Scientist: What surface does this nanobody cover on its target, the archaeal DUF4258 domain-containing protein?

Target sequence: MMITKHALLRMQQRGIDENMVSSAILNPDETNDSFGKRKLARKTIGDKTLEVVYIKEEDITVITVYWLEET

Starting nanobody, numbered sequentially along the chain: EVQLVESGGGLVQPGGSLTLSCAASGFTFSIYAMAWYRQAPGKKRELVAGISDGGETIYADSVKGRFTISRDNAKNSVYLQMNSLRAEDTAVYYCAAGLHISPRSLNAYDYWGQGTLVTVSS

Folding the sequences together gives this model.
Amino acid sequence: MMITKHALLRMQQRGIDENMVSSAILNPDETNDSFGKRKLARKTIGDKTLEVVYIKEEDITVITVYWLEET
Amino acid sequence: EVQLVESGGGLVQPGGSLTLSCAASGFTFSIYAMAWYRQAPGKKRELVAGISDGGETIYADSVKGRFTISRDNAKNSVYLQMNSLRAEDTAVYYCAAGLHISPRSLNAYDYWGQGTLVTVSS
């Protein structure tokens, strides 16, 4: 699993660690496709839901991460 | 320094047309998805239209057939052509940039403009 410099910066800013990202990708609550080759993985961690945007080719590349807002 | 600067807002009559522009700087525009959001007084900020880095588009149902989003990577700009304007389109319109378009989460977007006001009134 490779994490882009952008995604690392967002993880630091948003209090998201690599274990949370790996957990969302490997054992997601929900997955969806996005534009192009991008994929979405969602996982509830505590009272928040993490969304991870990634590309899967030979390896997984994490593009960005954020916590979903409640509606 | 990243900037998104909206322009083209103003007062327009119902049935009229307006073109919004968003000029971007300080990031690699060509790899970003771009979106227009709007917020009317007392309402949540809502997705109006989005365009992927590859040119794929999405629209809110309320604007389909009336609004067109486009982008010009050479000018680092995204546009919203608004036709057949209605009073309900009155809002502050925001340009947003993200590596994904999320209709339900504002946290998906890395950068936001300050907004431009569109008022549709007779």
């Amino acid at each position: 699993m490779m994490i882009t410099k952008h995604a690392l910066l967002r993880m630091q800013q948003r209090g998201i660690d690599e274990n949370m990202v790996s957990s969302a990708i490997l054992n997601p609550d929900e997955t969806n496709d996005s534009f192009g080759k991008r994929k979405l993985a969602r996982k509830t961690i505590g009272d928040k839901t993490l969304e991870v945007v990634y590309i899967k080719e030979e390896d997984i590349t994490v593009i960005t991460v954020y916590w979903l807002e409640e509606t | 320094e990243v900037q998104l600067v909206e322009s083209g807002g103003g007062l327009v009559q119902p049935g009229g047309s307006l073109t919004l522009s968003c000029a971007a700087s300080g990031f690699t525009f060509s790899i970003y998805a771009m979106a227009w959001y709007r917020q009317a007084p007392g309402k949540k900020r809502e997705l109006v239209a989005g365009i992927s880095d590859g040119g794929e588009t999405i629209y809110a149902d309320s604007v389909k057939g009336r609004f067109t989003i486009s982008r010009d990577n050479a000018k680092n700009s995204v546009y919203l052509q608004m036709n057949s304007l209605r009073a309900e389109d009155t809002a502050v319109y925001y340009c947003a940039a993200g590596l994904h378009i999320s209709p339900r989460s504002l946290n998906a977007y890395d950068y936001w403009g300050q907004g431009t006001l569109v008022t549709v009134s007779s």

Colleague: It covers strands bearing the target's Phe35, Arg38, Arg42 and Tyr66, adjoining loops, and a helical patch with His6, Arg10 and Arg14. The binder's CDR2 sits by Phe35 and Arg38, while CDR3 makes most of the other contacts. All structures and binding effects here are computed, and none has been tested experimentally. Each mutant is made from, and compared with, the best design so far, the incumbent.

Scientist: What does Ser105Leu do in CDR3?

Colleague: It gives a predicted loss. The serine rests against the target's Leu68, so leucine might seem a natural partner, but the mutant has no reliably modeled binding position, leaving the cause unclear.

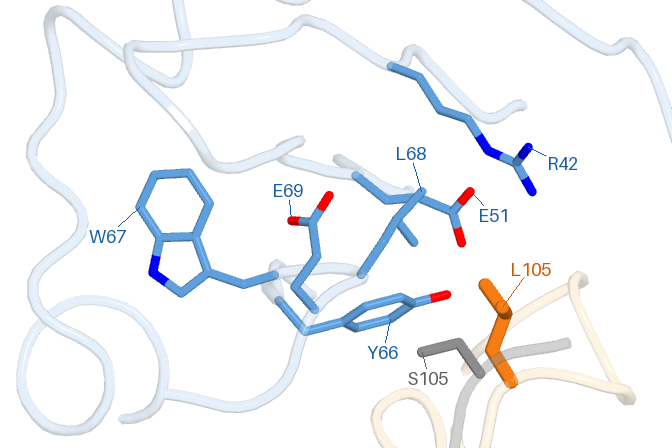
Ser105Leu near target Trp67, Leu68 and Glu69, with the old side chain gray, the new one orange and target residues blue. The close-ups each come from a single predicted structure, whose polar contacts are dashed; the text follows the consensus of the predictions, so the two can differ.

Scientist: And His100Arg/Asp110Gln, both in CDR3?

Colleague: That mutant is predicted to bind more weakly. His100 hydrogen-bonds to target Ser34 and touches Leu40 and Val53, while Asp110 hydrogen-bonds to target His6 and forms salt bridges with Arg10 and Arg14. The new contacts are uncertain. Removing the negative charge may hurt, but either mutation could be responsible.

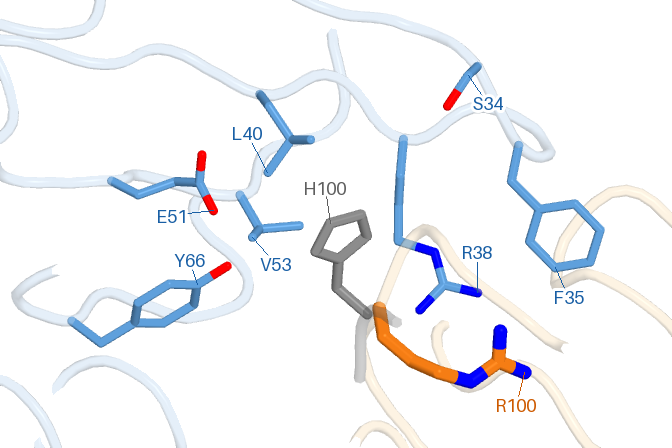
His100Arg beside target Ser34, Leu40 and Val53.

Scientist: How does Leu99Met/His100Asn fare in the same loop?

Colleague: It brings a predicted gain and becomes the incumbent. Methionine keeps leucine's packing against target His6, Ile63 and Thr64, and the backbone hydrogen bond to Arg38. Asparagine gives up target Leu40, retains Ser34 and Val53, and adds a hydrogen bond to Tyr66. Nearby, binder Ser105 gains a hydrogen bond to the target's Trp67 backbone, and binder Leu106 loses its backbone bond to Glu69. A compact amide may suit the serine and tyrosine hydroxyls, though neither mutation can take sole credit.

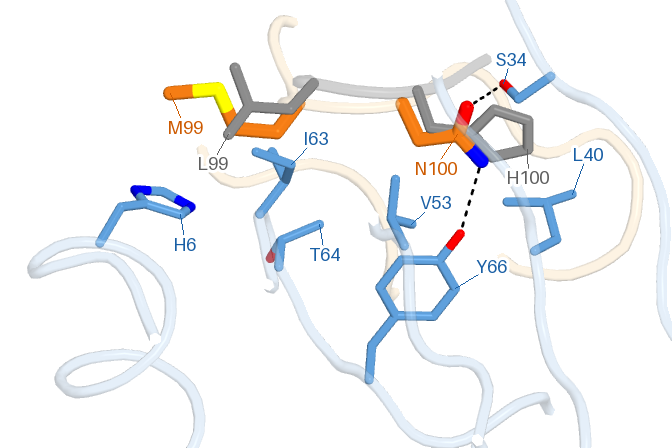
Leu99Met/His100Asn among target His6, Ser34, Ile63, Thr64 and Tyr66.

Scientist: What about Ala108Leu, further along CDR3?

Colleague: Weaker binding is predicted. The alanine's methyl group lies against target Tyr66. Leucine may reach too far for that space, although the modeled complex is too uncertain to show it.

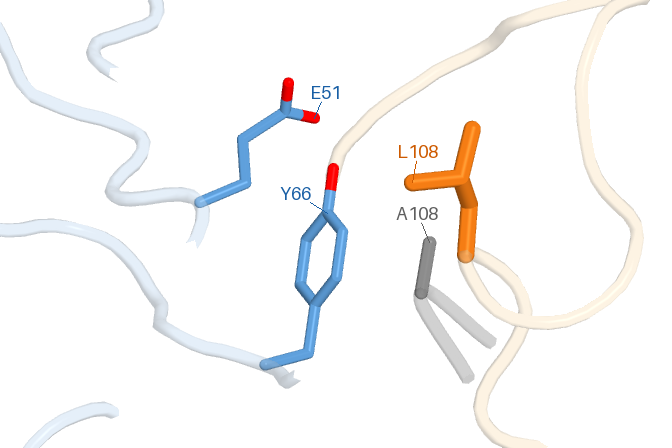
Ala108Leu with target Glu51 and Tyr66.

Scientist: Over in CDR2, what comes of Glu56Leu?

Colleague: A large predicted loss. In the incumbent, the glutamate leans on target Phe35 and hydrogen-bonds to the backbone of Gly36. A leucine side chain cannot make that bond, which may be why the mutant finds no dependable placement.

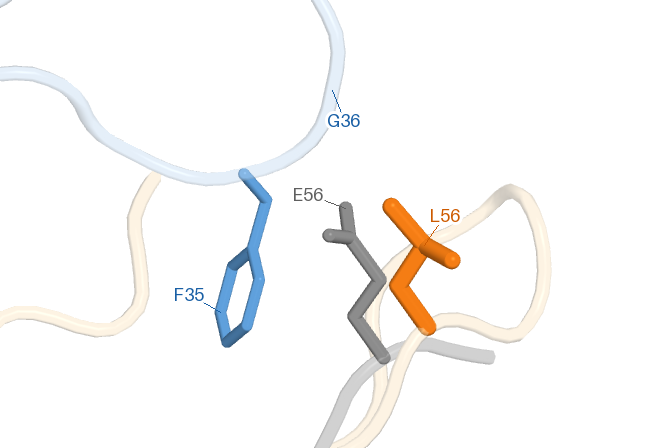
Glu56Leu beside target Phe35 and Gly36.

Scientist: Suppose CDR3 carries Met99Tyr?

Colleague: It is expected to bind much more weakly. Methionine, like leucine before it, fits against target His6, Ile63 and Thr64. Tyrosine's contacts are unresolved, but a rigid ring is plausibly too bulky where aliphatic chains fit.

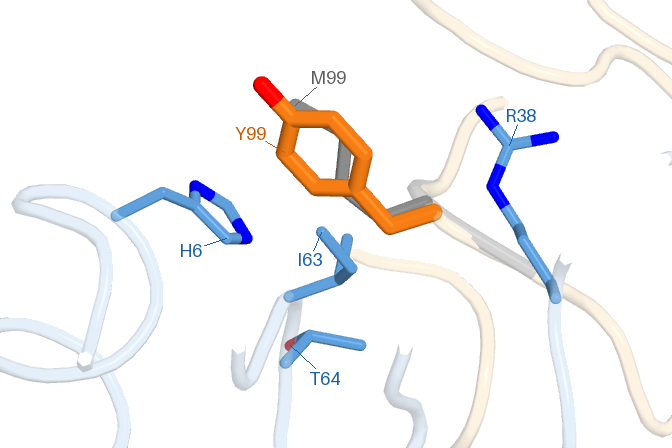
Met99Tyr among target His6, Arg38, Ile63 and Thr64.

Scientist: What happens with the smaller CDR3 side chains of Asn107Ser/Ala108Gly?

Colleague: The predicted loss is large. Asn107 hydrogen-bonds to the target's Trp67 backbone, and Ala108 meets its Tyr66. Serine may fall short, while glycine removes the methyl group and may loosen the loop. The mutant's arrangement is unclear, and the effects cannot be separated.

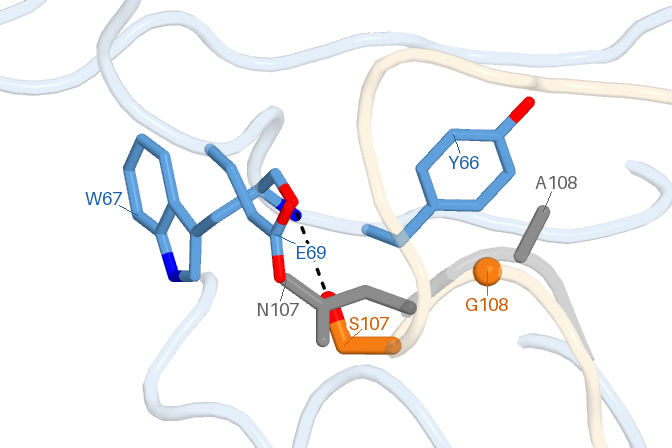
Asn107Ser/Ala108Gly near target Tyr66, Trp67 and Glu69.

Scientist: And larger ones, Asn107Trp/Ala108Val?

Colleague: Predicted binding is about the same, so the incumbent stays. Tryptophan drops the bond to target Trp67, but lies against Glu69 and bonds through its backbone to Arg14. Valine still meets Tyr66. Binder Arg104 trades a salt bridge with target Glu30 for contacts with Leu68 and Glu69, and binder Ser105 reaches Tyr66. These exchanges appear to cancel.

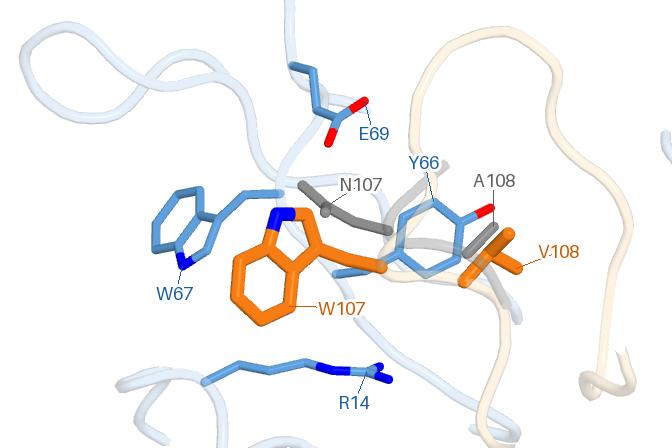
Asn107Trp/Ala108Val with target Arg14, Tyr66, Trp67 and Glu69.

Scientist: How about Ser52Asp/Asp110Gln, spanning CDR2 and CDR3?

Colleague: Much weaker binding is predicted, with no trustworthy geometry. Ser52 sits against target Phe35, an unpromising neighbor for a carboxylate, and glutamine removes the charge that pairs with target Arg10 and Arg14. Both could contribute.

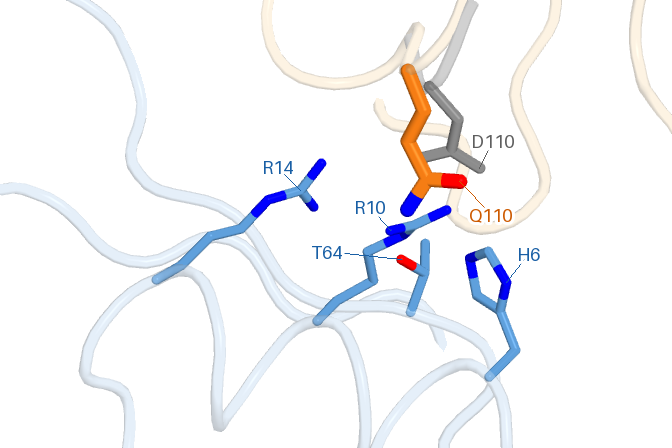
Asp110Gln, laid onto the earlier design's pose, near target His6, Arg10 and Arg14.

Scientist: What does Asp110Tyr do alone?

Colleague: It produces a large predicted loss. Where the tyrosine would settle is unknown, but it cannot reproduce aspartate's salt bridges to the target's helical arginines, and may also forfeit the His6 bond. With the glutamine mutants, this suggests that the basic patch favors a small acid.

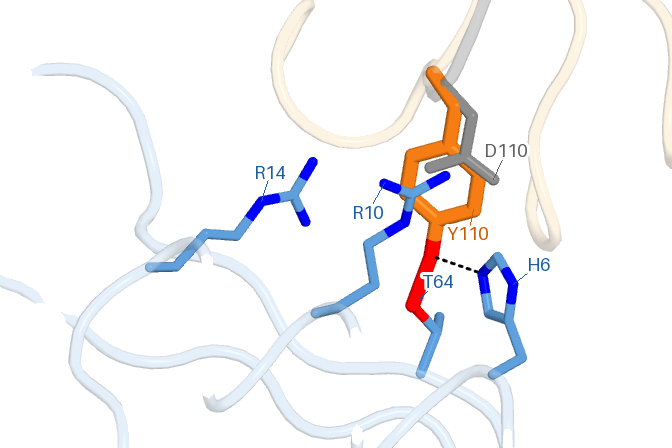
Asp110Tyr facing target His6, Arg10 and Arg14.

Scientist: Does Thr57Leu in CDR2 change anything?

Colleague: Modeled binding is essentially unchanged, and the mutation is not kept. Neither side chain makes lasting contact with the target, which probably explains the indifference.

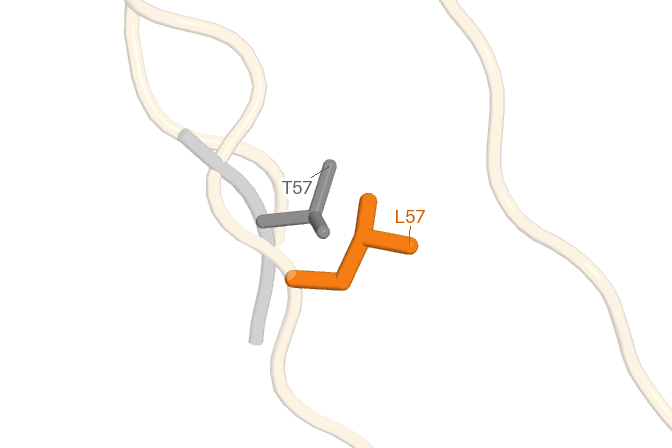
Thr57Leu, with no target residue close enough to draw.

Scientist: And next door, Glu56Tyr?

Colleague: That one is predicted to bind more weakly. Tyrosine might be imagined stacking on target Phe35, yet it holds no stable contact, giving up both glutamate's packing there and its bond to Gly36. As with leucine, a more hydrophobic side chain seems a poor substitute.

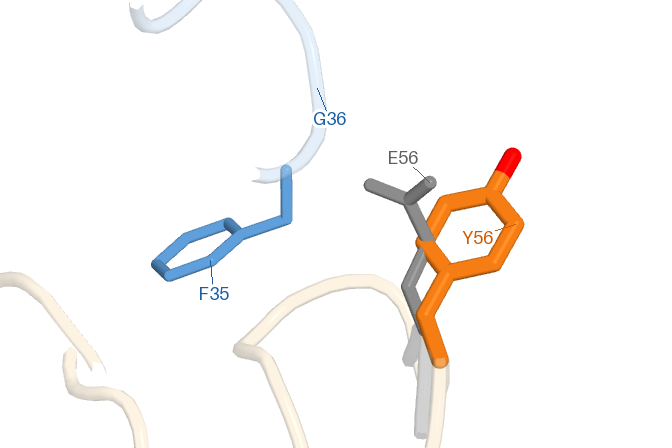
Glu56Tyr beside target Phe35 and Gly36.

Scientist: What follows from Ser52Leu/Ser105Lys?

Colleague: A large loss in predicted binding. The incumbent's Ser52 touches target Phe35, and its Ser105 touches Leu68 while bonding to the Trp67 backbone. Leucine could crowd the ring, and lysine brings positive charge toward target Arg42, but without a credible complex these remain guesses.

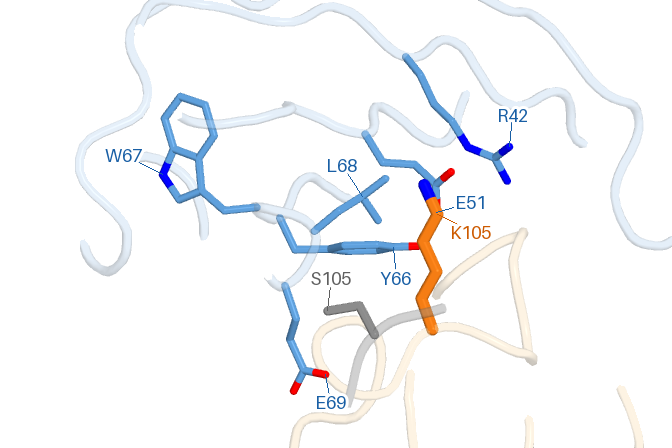
Ser105Lys, laid onto the earlier design's pose, near target Arg42, Trp67 and Leu68.

Scientist: Take Ser102Lys/Asn107Trp, within CDR3.

Colleague: Binding is expected to be far weaker, and the mutant cannot be placed reliably. Ser102 only grazes target Glu51 and Tyr66, while Asn107 bonds to the Trp67 backbone. Tryptophan is tolerated alongside Ala108Val, which casts suspicion on lysine, though the different pairing prevents a firm assignment.

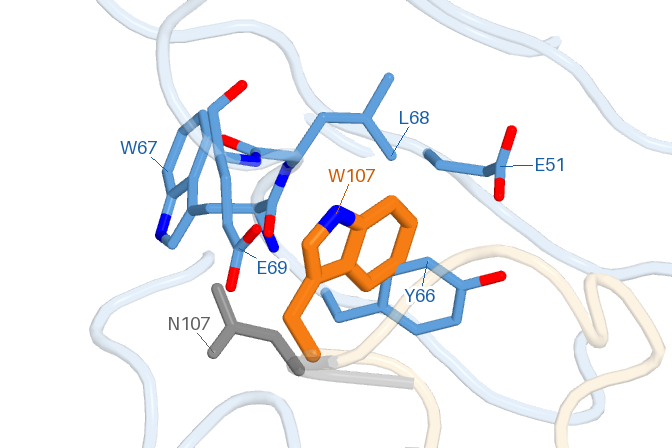
Asn107Trp, laid onto the earlier design's pose, near target Tyr66, Trp67 and Glu69.

Scientist: What is the effect of Arg104Leu in CDR3?

Colleague: There is no appreciable predicted change, so the incumbent stands. Arginine forms a salt bridge with target Glu30 but also presses against the like-charged Arg42. Leucine merely brushes Arg42 and Glu69. Losing an attraction and a repulsion together may even out.

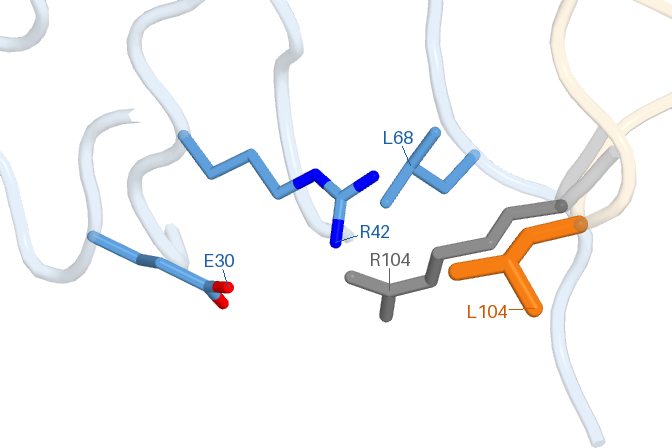
Arg104Leu with target Glu30, Arg42 and Leu68.

Scientist: And Arg104Asp?

Colleague: It is predicted to bind much more tightly and becomes the incumbent. Aspartate forms a salt bridge with target Arg42, turning repulsion into attraction. Binder Tyr32 also gains a hydrogen bond to target His6, while binder Ser105 loses its bond to Trp67. Since leucine makes little difference, the negative charge probably matters more than simply removing arginine.

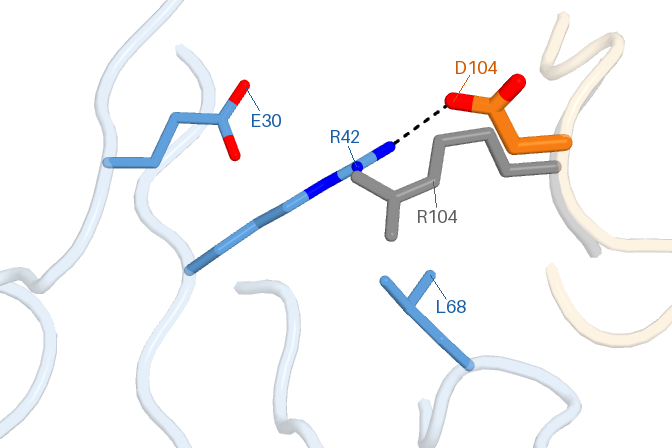
Arg104Asp with target Glu30, Arg42 and Leu68.

Scientist: On that background, how does Ser105Met do?

Colleague: It suffers a large predicted loss. Serine now hydrogen-bonds to the target's Glu69 backbone as well as touching Leu68. Methionine keeps only the Leu68 contact, and the bond from binder Tyr32 to target His6 disappears too. Those missing bonds may contribute.

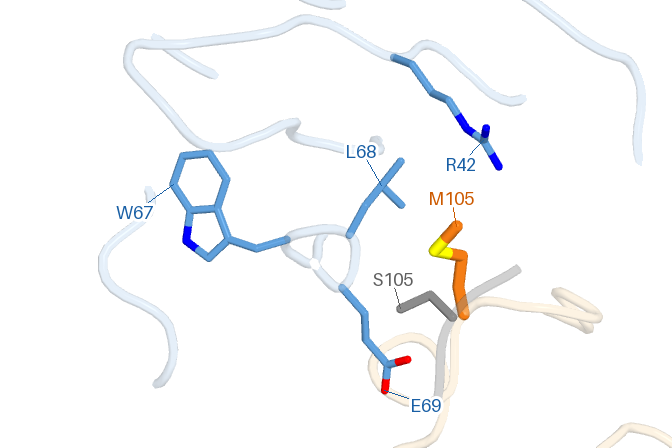
Ser105Met near target Trp67, Leu68 and Glu69.

Scientist: What about Ser105His?

Colleague: This gives a predicted gain and is carried forward. Histidine also keeps the contact with target Leu68 and loses the Glu69 bond, so losing that bond cannot alone account for methionine's result. The contacts do not explain histidine's advantage.

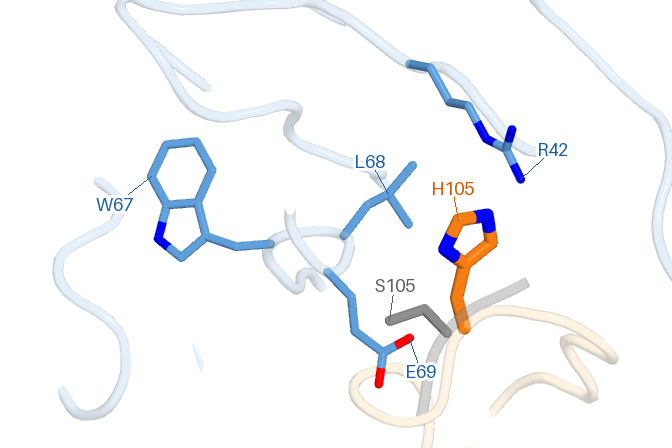
Ser105His near target Trp67, Leu68 and Glu69.

Scientist: And Ala33Ser/Tyr109Lys, in CDR1 and CDR3?

Colleague: The pair is predicted to bind much more weakly, with no well-defined complex. Ala33 rests on target Phe35, and Tyr109 skims target Arg14. A hydroxyl beside the ring or a positive charge beside the arginine could each be unfavorable.

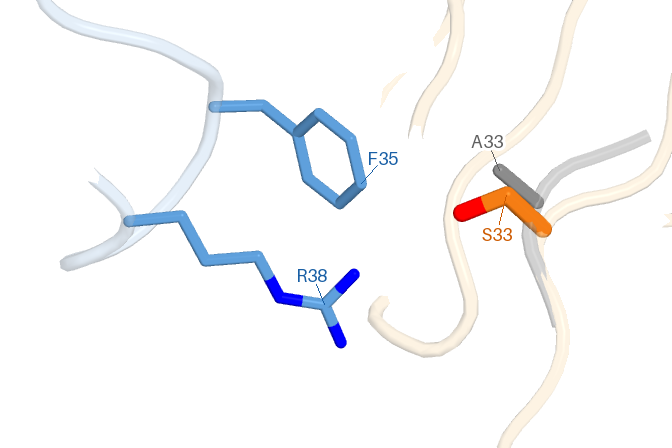
Ala33Ser beside target Phe35 and Arg38.

Scientist: Which design comes out best overall?

Colleague: Leu99Met/His100Asn/Arg104Asp/Ser105His, which has a confidently modeled interface and a large predicted gain over the start.

Its sequence is: EVQLVESGGGLVQPGGSLTLSCAASGFTFSIYAMAWYRQAPGKKRELVAGISDGGETIYADSVKGRFTISRDNAKNSVYLQMNSLRAEDTAVYYCAAGMNISPDHLNAYDYWGQGTLVTVSS

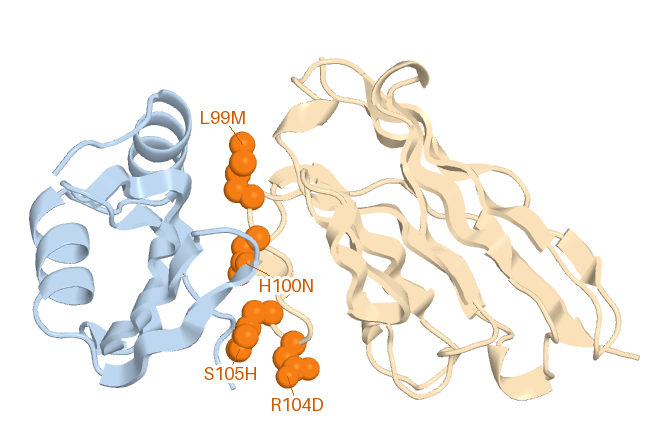
The whole final complex, with the target pale blue, the binder pale orange and side chains that differ from the start as orange spheres.

Scientist: So what does this target want from a binder?

Colleague: The predictions favor acids facing its arginines: binder Asp110 at Arg10 and Arg14, and Asp104 near Arg42, although that salt bridge, seen when Asp104 is introduced, is not among the final model's main contacts. Binder Asp53 pairs with Arg38 and Tyr111 hydrogen-bonds to Arg10, but neither is varied here.

Around target Phe35, the favored design keeps small Ala33 and Ser52, hydrophobic Ile101, and Glu56 with its bond to the Gly36 backbone. Along CDR3, it places aliphatic Met99 against target His6, Ile63 and Thr64, polar Asn100 at Ser34 and Tyr66, His105 on Leu68, Asn107 at the Trp67 backbone, and compact Ala108 on Tyr66.

The predictions argue against removing the binder's acids at 56 or 110, tyrosine at 99, leucine at 108, leucine or methionine at 105, and shrinking 107 and 108 together. Added lysines and arginines also accompany predicted losses, though only ever in double mutants.